Biochemist: The target is a DUF1579 domain-containing protein from Alphaproteobacteria.

Target sequence: MKADLVEEHRWLQQLAGRWRVTFDPPGESEKQAHAAWEDKTRSLGGAWIVSEMTGTMPDGSAATNILTLGYDPARKRYVGSFASSVMTHLWVYEGMLDDTGKVLTLDCEGPDFANPGRTARYQDIITIKDGDSRNFSSRIRNADGTWKPVMSSDYKRIPAA

Starting minibinder: MSESVERALRKLRRLLRIARSSPPNAREFLDELQDVADNSGDEDSISLAIFLIALYGGGVERR

Folding the sequences together gives this model.
Amino acid sequence: MKADLVEEHRWLQQLAGRWRVTFDPPGESEKQAHAAWEDKTRSLGGAWIVSEMTGTMPDGSAATNILTLGYDPARKRYVGSFASSVMTHLWVYEGMLDDTGKVLTLDCEGPDFANPGRTARYQDIITIKDGDSRNFSSRIRNADGTWKPVMSSDYKRIPAA
Amino acid sequence: MSESVERALRKLRRLLRIARSSPPNAREFLDELQDVADNSGDEDSISLAIFLIALYGGGVERR
């Protein structure tokens, strides 16, 4: 039995592959050499992608992140979740692709650093640059309705041998 | 302050110390996370700060 796929499911499949991931802290004036993380993203039945990203904490211990993304045709929304081995908050996504077909904006909620014990709105944004490069960034919504960058990461495809 | 929050804060402070001990071109970023350690009693905020250090604090040493 196969799920009935639409174009939005197929759009997600371009995320599949092996990727070298590098992070740039927001607000820094000069790029730094940081240890690269590795992402392995696979298709699940053509309807979902499952990303497993691995890297190393400053103390040398391992860290693993899991991103799951799909599309719900009845709601006309991309859906998914993000979890990390070093974080207990589950990120739950609902999002939309823009008119260019290049920018997927995932709405979610998480801890509010300015107001401990409360949640803030976040957006995690996937931007397709080309077939071998993309960006994953996050921003938090301020009380005045503006957005503050939280993280940015660049993905470069690792070619199949 | 709960025992679980105290443990999480000790972990965050240890990771910040390690991250700062390398050549840290990410000082502004680490300063923000230090503020979380100094001013937060909330486990979720501390957990997120630990995660953000994981993204940017890796690659501590070069040879």

Structural biologist: All structures and outcomes here are model predictions, untested by experiment.

Biochemist: Does mutating binder leucine 15 to glutamate, phenylalanine 51 to tyrosine and glycine 57 to serine make the association less stable?

Structural biologist: Yes, it is predicted to be far less stable, with no reliable bound arrangement. Originally, Leu15 rests against target Met57, Pro58 and Asp59, Phe51 against target Phe82, Ser84, Val86 and Met87, and Gly57 grazes Pro58. A carboxylate beside Asp59 or a buried hydroxyl could be costly, but neither is isolated. The start remains the working design.

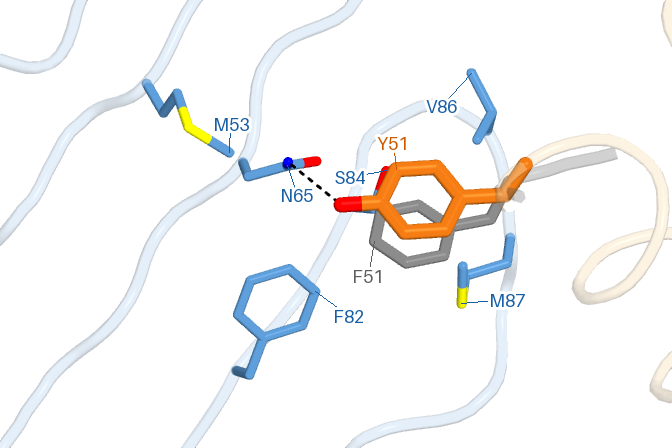
Phenylalanine 51 to tyrosine near target Phe82, Ser84, Val86 and Met87, with the old side chain gray, the new orange and target residues blue. Here and below, any dashes link polar atoms that lie close in one sampled model; the text follows the consensus of the predictions, so the two can differ.

Biochemist: Sort leucine 52 to tyrosine, alanine 54 to threonine and arginine 62 to histidine, together: stronger binder, weaker binder or no change?

Structural biologist: Weaker, by prediction, so they are dropped. Tyr52 keeps leucine's contacts with target Phe113 and Val150, Thr54 trades target Trp37 for Val86, and position 62 stays unengaged. Binder Ser47 loses its hydrogen bond to target Thr88. Extra bulk may unsettle the third helix.

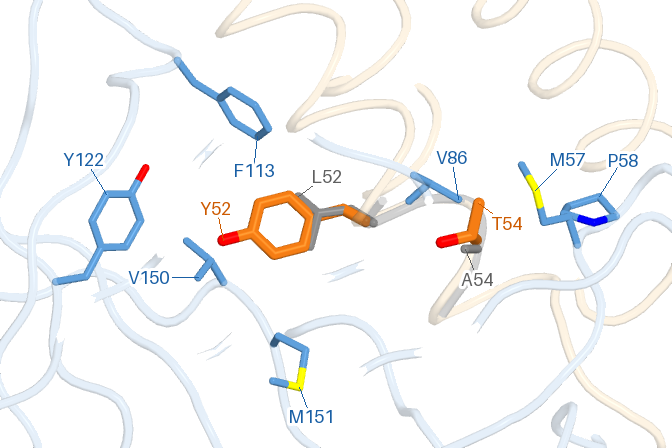
Alanine 54 to threonine and leucine 52 to tyrosine, with target Met57, Val86, Phe113 and Val150.

Biochemist: Would isoleucine 50 to phenylalanine hurt the binder's grip?

Structural biologist: Yes, modelled binding weakens, so isoleucine stays. It only skims target Met57 and Val86. The ring settles against Val86, but binder Phe51 loses that contact and binder Leu48 loses target Trp91. The gain apparently comes at its neighbours' expense.

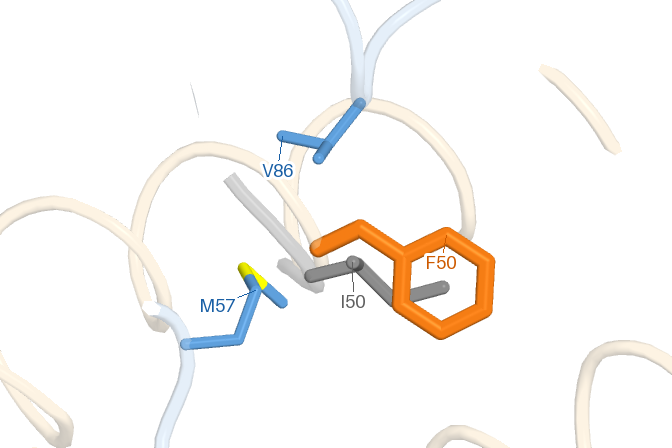
Isoleucine 50 to phenylalanine beside target Met57 and Val86.

Biochemist: Does serine 47 to valine destabilize the association?

Structural biologist: Yes, predicted stability falls, and the candidate is set aside. Both residues touch target Met87 from the third helix, but valine has no hydroxyl, and the hydrogen bond to the target's Thr88 backbone disappears. That loop seems to need a polar partner.

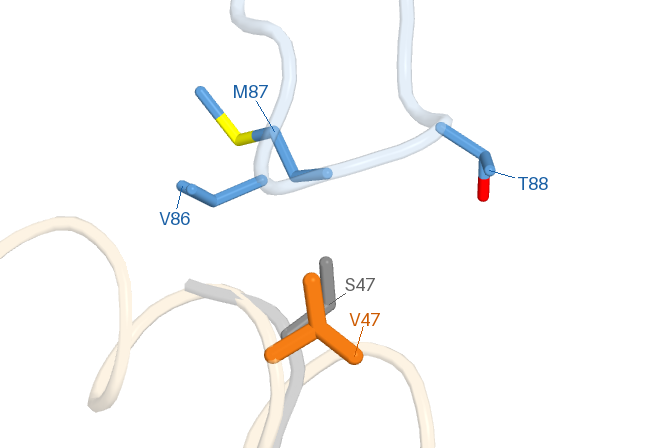
Serine 47 to valine with target Val86, Met87 and Thr88.

Biochemist: Which bin takes leucine 48 to lysine: stronger, weaker or unchanged?

Structural biologist: Much weaker in the prediction, with no dependable placement of the binder. Leu48 nestles against target Trp91, Pro111 and Phe113, a nonpolar patch that probably cannot repay the cost of stripping water from a charge. Leucine stays.

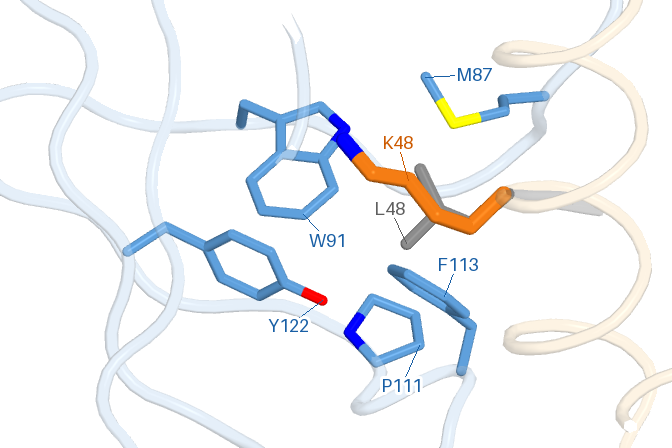
Leucine 48 to lysine among target Trp91, Pro111 and Phe113.

Biochemist: Would serine 40 to methionine loosen the grip?

Structural biologist: Yes, it is expected to weaken binding and is discarded. Ser40, in a binder loop, brushes target Pro116, while methionine finds no lasting partner. The binder shifts, losing contacts that include its hydrogen bond to target Thr88, which may explain the decline.

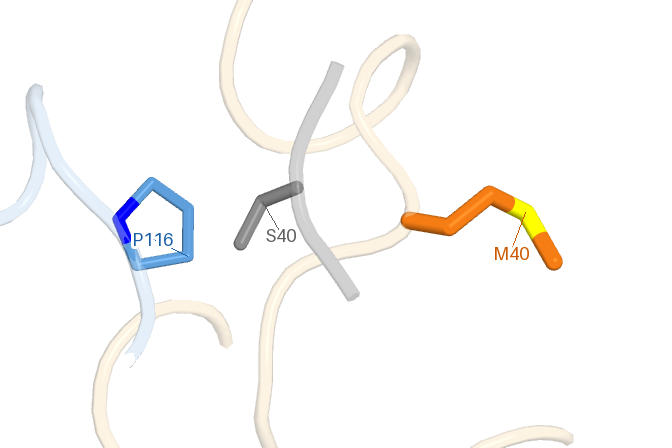
Serine 40 to methionine with target Pro116.

Biochemist: Is the complex less stable with serine 45 to phenylalanine?

Structural biologist: Yes, far less stable as computed, so serine remains. Ser45 touches target Phe113, and the ring keeps that contact while adding target Pro116. The contacts alone don't explain the drop, though space may be tight here.

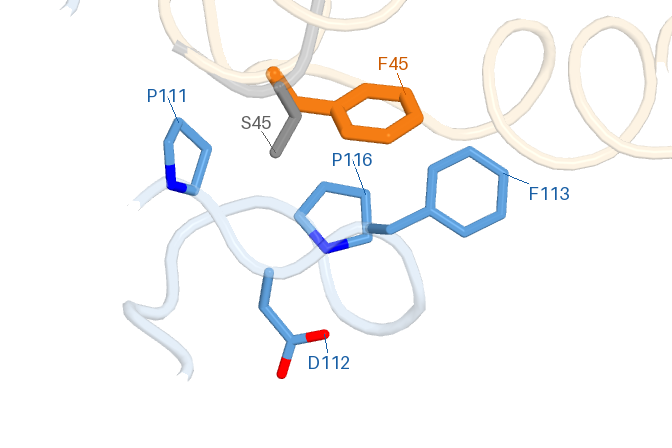
Serine 45 to phenylalanine near target Phe113 and Pro116.

Biochemist: Is arginine 62 to histidine, alone, stronger, weaker or no change?

Structural biologist: Essentially no predicted change, so the working design keeps arginine. Neither residue holds a steady target contact from this strand. The earlier triple candidate therefore probably suffers from its mutations at 52, 54 or both.

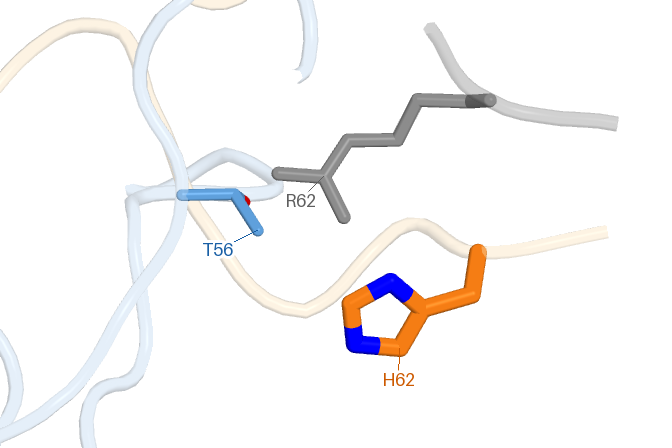
Arginine 62 to histidine with target Thr56, the old binder overlaid on the new pose.

Biochemist: Would leucine 48 to glutamate hurt the grip?

Structural biologist: Yes, predicted binding weakens, though less than with lysine. Glutamate still reaches target Trp91 and Phe113 but loses Pro111, and the binder's hydrogen bond to target Thr88 goes too. Either charge appears unwelcome in this patch, and leucine is retained.

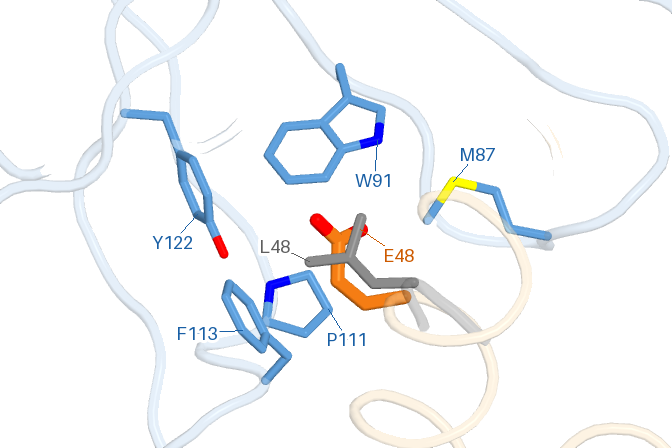
Leucine 48 to glutamate among target Trp91, Pro111 and Phe113.

Biochemist: Does leucine 55 to phenylalanine make the association less stable?

Structural biologist: No, modelled stability is about the same, and leucine stays. From the far end of the third helix, the ring keeps target Phe23 and exchanges Trp37 for Met151, plausibly an even trade of hydrophobic contacts.

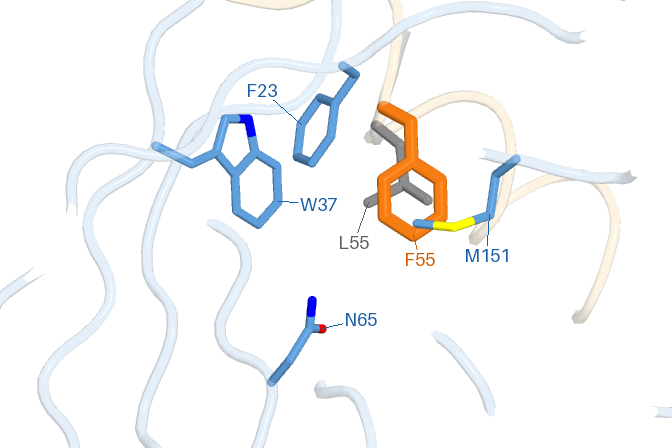
Leucine 55 to phenylalanine with target Phe23, Trp37 and Met151.

Biochemist: How would you bin glutamate 32 to tryptophan, valine 36 to isoleucine and aspartate 42 to leucine together?

Structural biologist: As a far weaker predicted binder, with no trustworthy docking, so it is dropped. In the working design, Glu32 forms a salt bridge with target Lys148, Val36 meets target Phe113, and Asp42 meets target Pro116. Removing the bridge may matter, but the three effects cannot be separated.

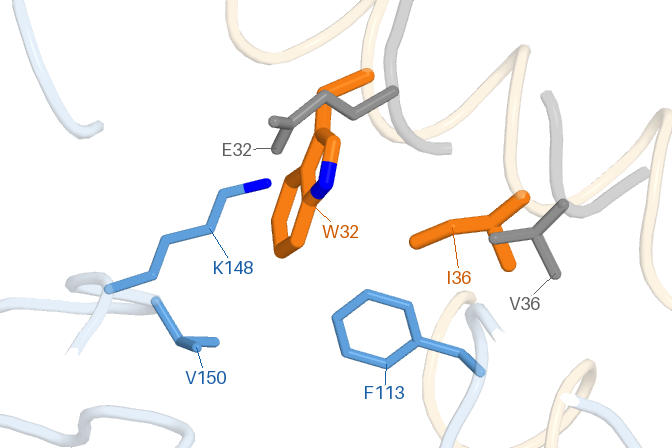
Glutamate 32 to tryptophan and valine 36 to isoleucine, with target Phe113, Lys148 and Val150.

Biochemist: Would aspartate 42 to glutamate weaken the hold?

Structural biologist: Yes, according to the prediction, so aspartate stays. The longer side chain keeps target Pro116 and adds Gly117, but binder Ser47 again loses its bond to target Thr88. Extra reach in this loop may disturb the adjoining helix.

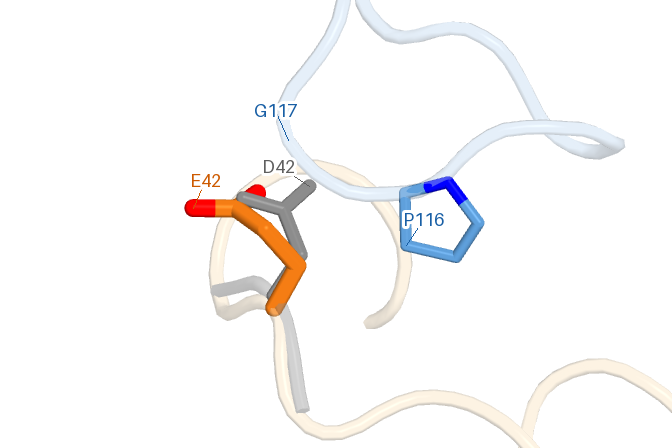
Aspartate 42 to glutamate beside target Pro116 and Gly117.

Biochemist: Does serine 47 to glutamate destabilize the complex?

Structural biologist: No, it is predicted to become more stable, and this candidate becomes the working design. Glu47 preserves the contact with target Met87 and a hydrogen bond to the Thr88 backbone, and also bonds to that threonine's side chain. A carboxylate suits a hydroxyl partner, which likely explains the gain.

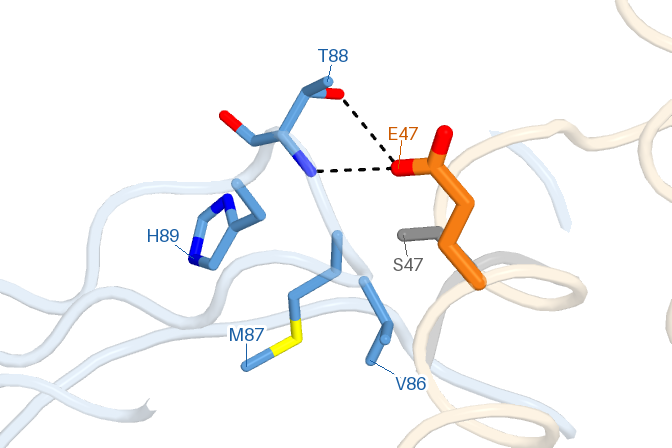
Serine 47 to glutamate with target Met87, Thr88 and His89.

Biochemist: Sort leucine 15 to asparagine, aspartate 44 to histidine and alanine 54 to glycine, combined: stronger, weaker or unchanged?

Structural biologist: Far stronger by prediction, and all three join the working design. In the first helix, Asn15 keeps leucine's contacts with target Met57, Pro58 and Asp59 while hydrogen bonding to Asp59's backbone and side chain. Its amide can donate hydrogen bonds, unlike the earlier glutamate's carboxylate. His44 retains target Pro111, adds His89 and hydrogen bonds to Thr88. Gly54 gives up target Met57 but keeps a backbone hydrogen bond to target Trp37. The new polar contacts plausibly help, though no single mutation can take the credit.

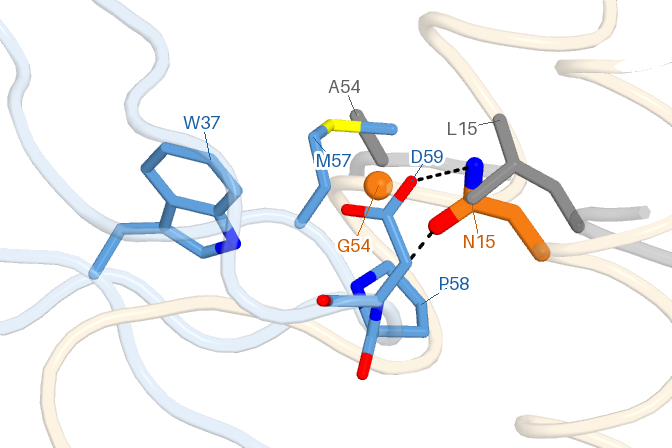
Leucine 15 to asparagine and alanine 54 to glycine, with target Trp37, Met57, Pro58 and Asp59.

Biochemist: Would glutamate 28 to proline hurt the grip?

Structural biologist: Yes, computed binding weakens, so glutamate stays. Glu28 merely grazes target Gly27, and proline makes no steady contact. Elsewhere, binder Asn15 loses target Met57 and binder Phe51 loses target Asn65. Proline may distort the second helix, with effects farther away.

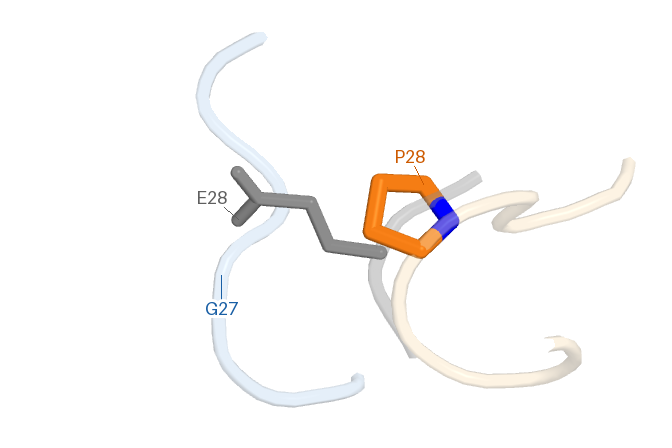
Glutamate 28 to proline near target Gly27.

Biochemist: Do asparagine 25 to glutamate, phenylalanine 51 to leucine and isoleucine 53 to valine make the association less stable?

Structural biologist: Yes, predicted stability drops, and none is kept. Leu51 holds target Phe82, Ser84 and Val86 but loses Asn65 and Met87. Position 25 goes from brushing target Glu28 to resting on Gln32, and position 53 stays marginal. Leucine may underfill the ring's site, although its effect isn't isolated.

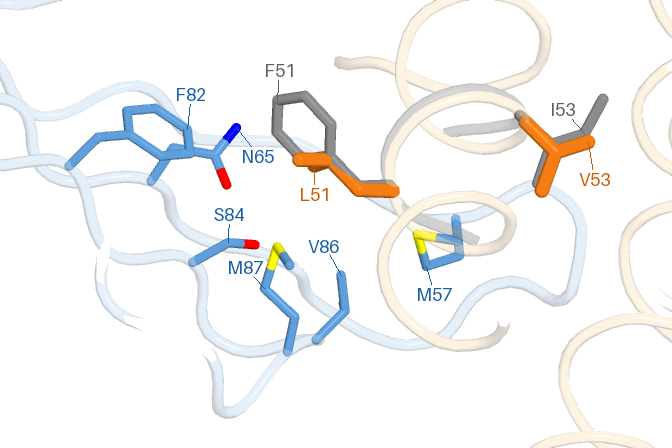
Phenylalanine 51 to leucine and isoleucine 53 to valine, with target Met57, Asn65, Phe82 and Met87.

Biochemist: Which bin fits asparagine 25 to glutamate with leucine 55 to glutamine and tyrosine 56 to valine?

Structural biologist: Much weaker, as modelled, so the working design stands. Tyr56 lies against target Phe23 and Pro25, whereas valine scarcely reaches the target. Gln55 keeps Phe23 and adds target Met151, but brings a polar amide to nonpolar partners. Glu25 makes only glancing contact. Poorer hydrophobic cover of Phe23 is a plausible shared cause.

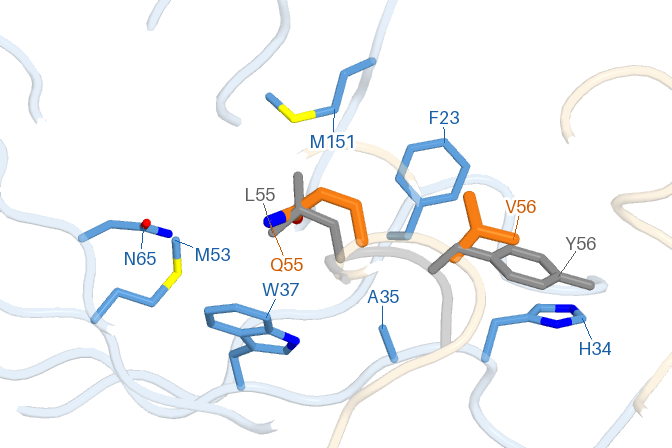
Leucine 55 to glutamine and tyrosine 56 to valine, with target Phe23, Ala35 and Met151.

Biochemist: Which design comes out best overall?

Structural biologist: The one carrying leucine 15 to asparagine, aspartate 44 to histidine, serine 47 to glutamate and alanine 54 to glycine. It is predicted to bind far better than the start, with a confidently modelled interface.

Final sequence: MSESVERALRKLRRNLRIARSSPPNAREFLDELQDVADNSGDEHSIELAIFLIGLYGGGVERR

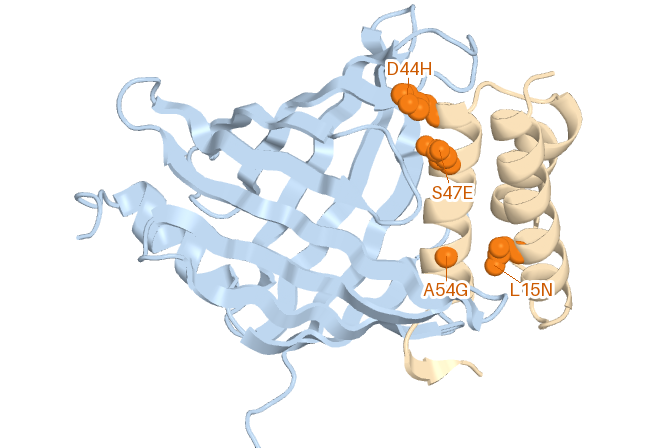
The whole final complex, with the target pale blue, the binder pale orange and side chains that differ from the start as orange spheres.

Biochemist: What does this target want from a binder?

Structural biologist: The predictions favor a hydrophobic face on the binder's third helix: Leu48 against target Trp91 and Phe113, Phe51 against Phe82 and Met87, and Leu52 against Phe113 and Val150. Leucine or phenylalanine at 55, together with Tyr56, covers target Phe23.

Around that face, they favor matched polar partners: Glu47 for target Thr88 and, as a set, Asn15 for target Asp59, His44 for Thr88 and a small Gly54 beside target Trp37. The best design also retains the salt bridge from binder Glu32 to target Lys148.

They disfavor charge at binder position 48, bulky rings at 45 and 50, valine at 47, proline at 28 and the longer side chains tried at 40 and 42. Added contact seems to help most when the existing packing and the hydrogen bonding to target Thr88 survive.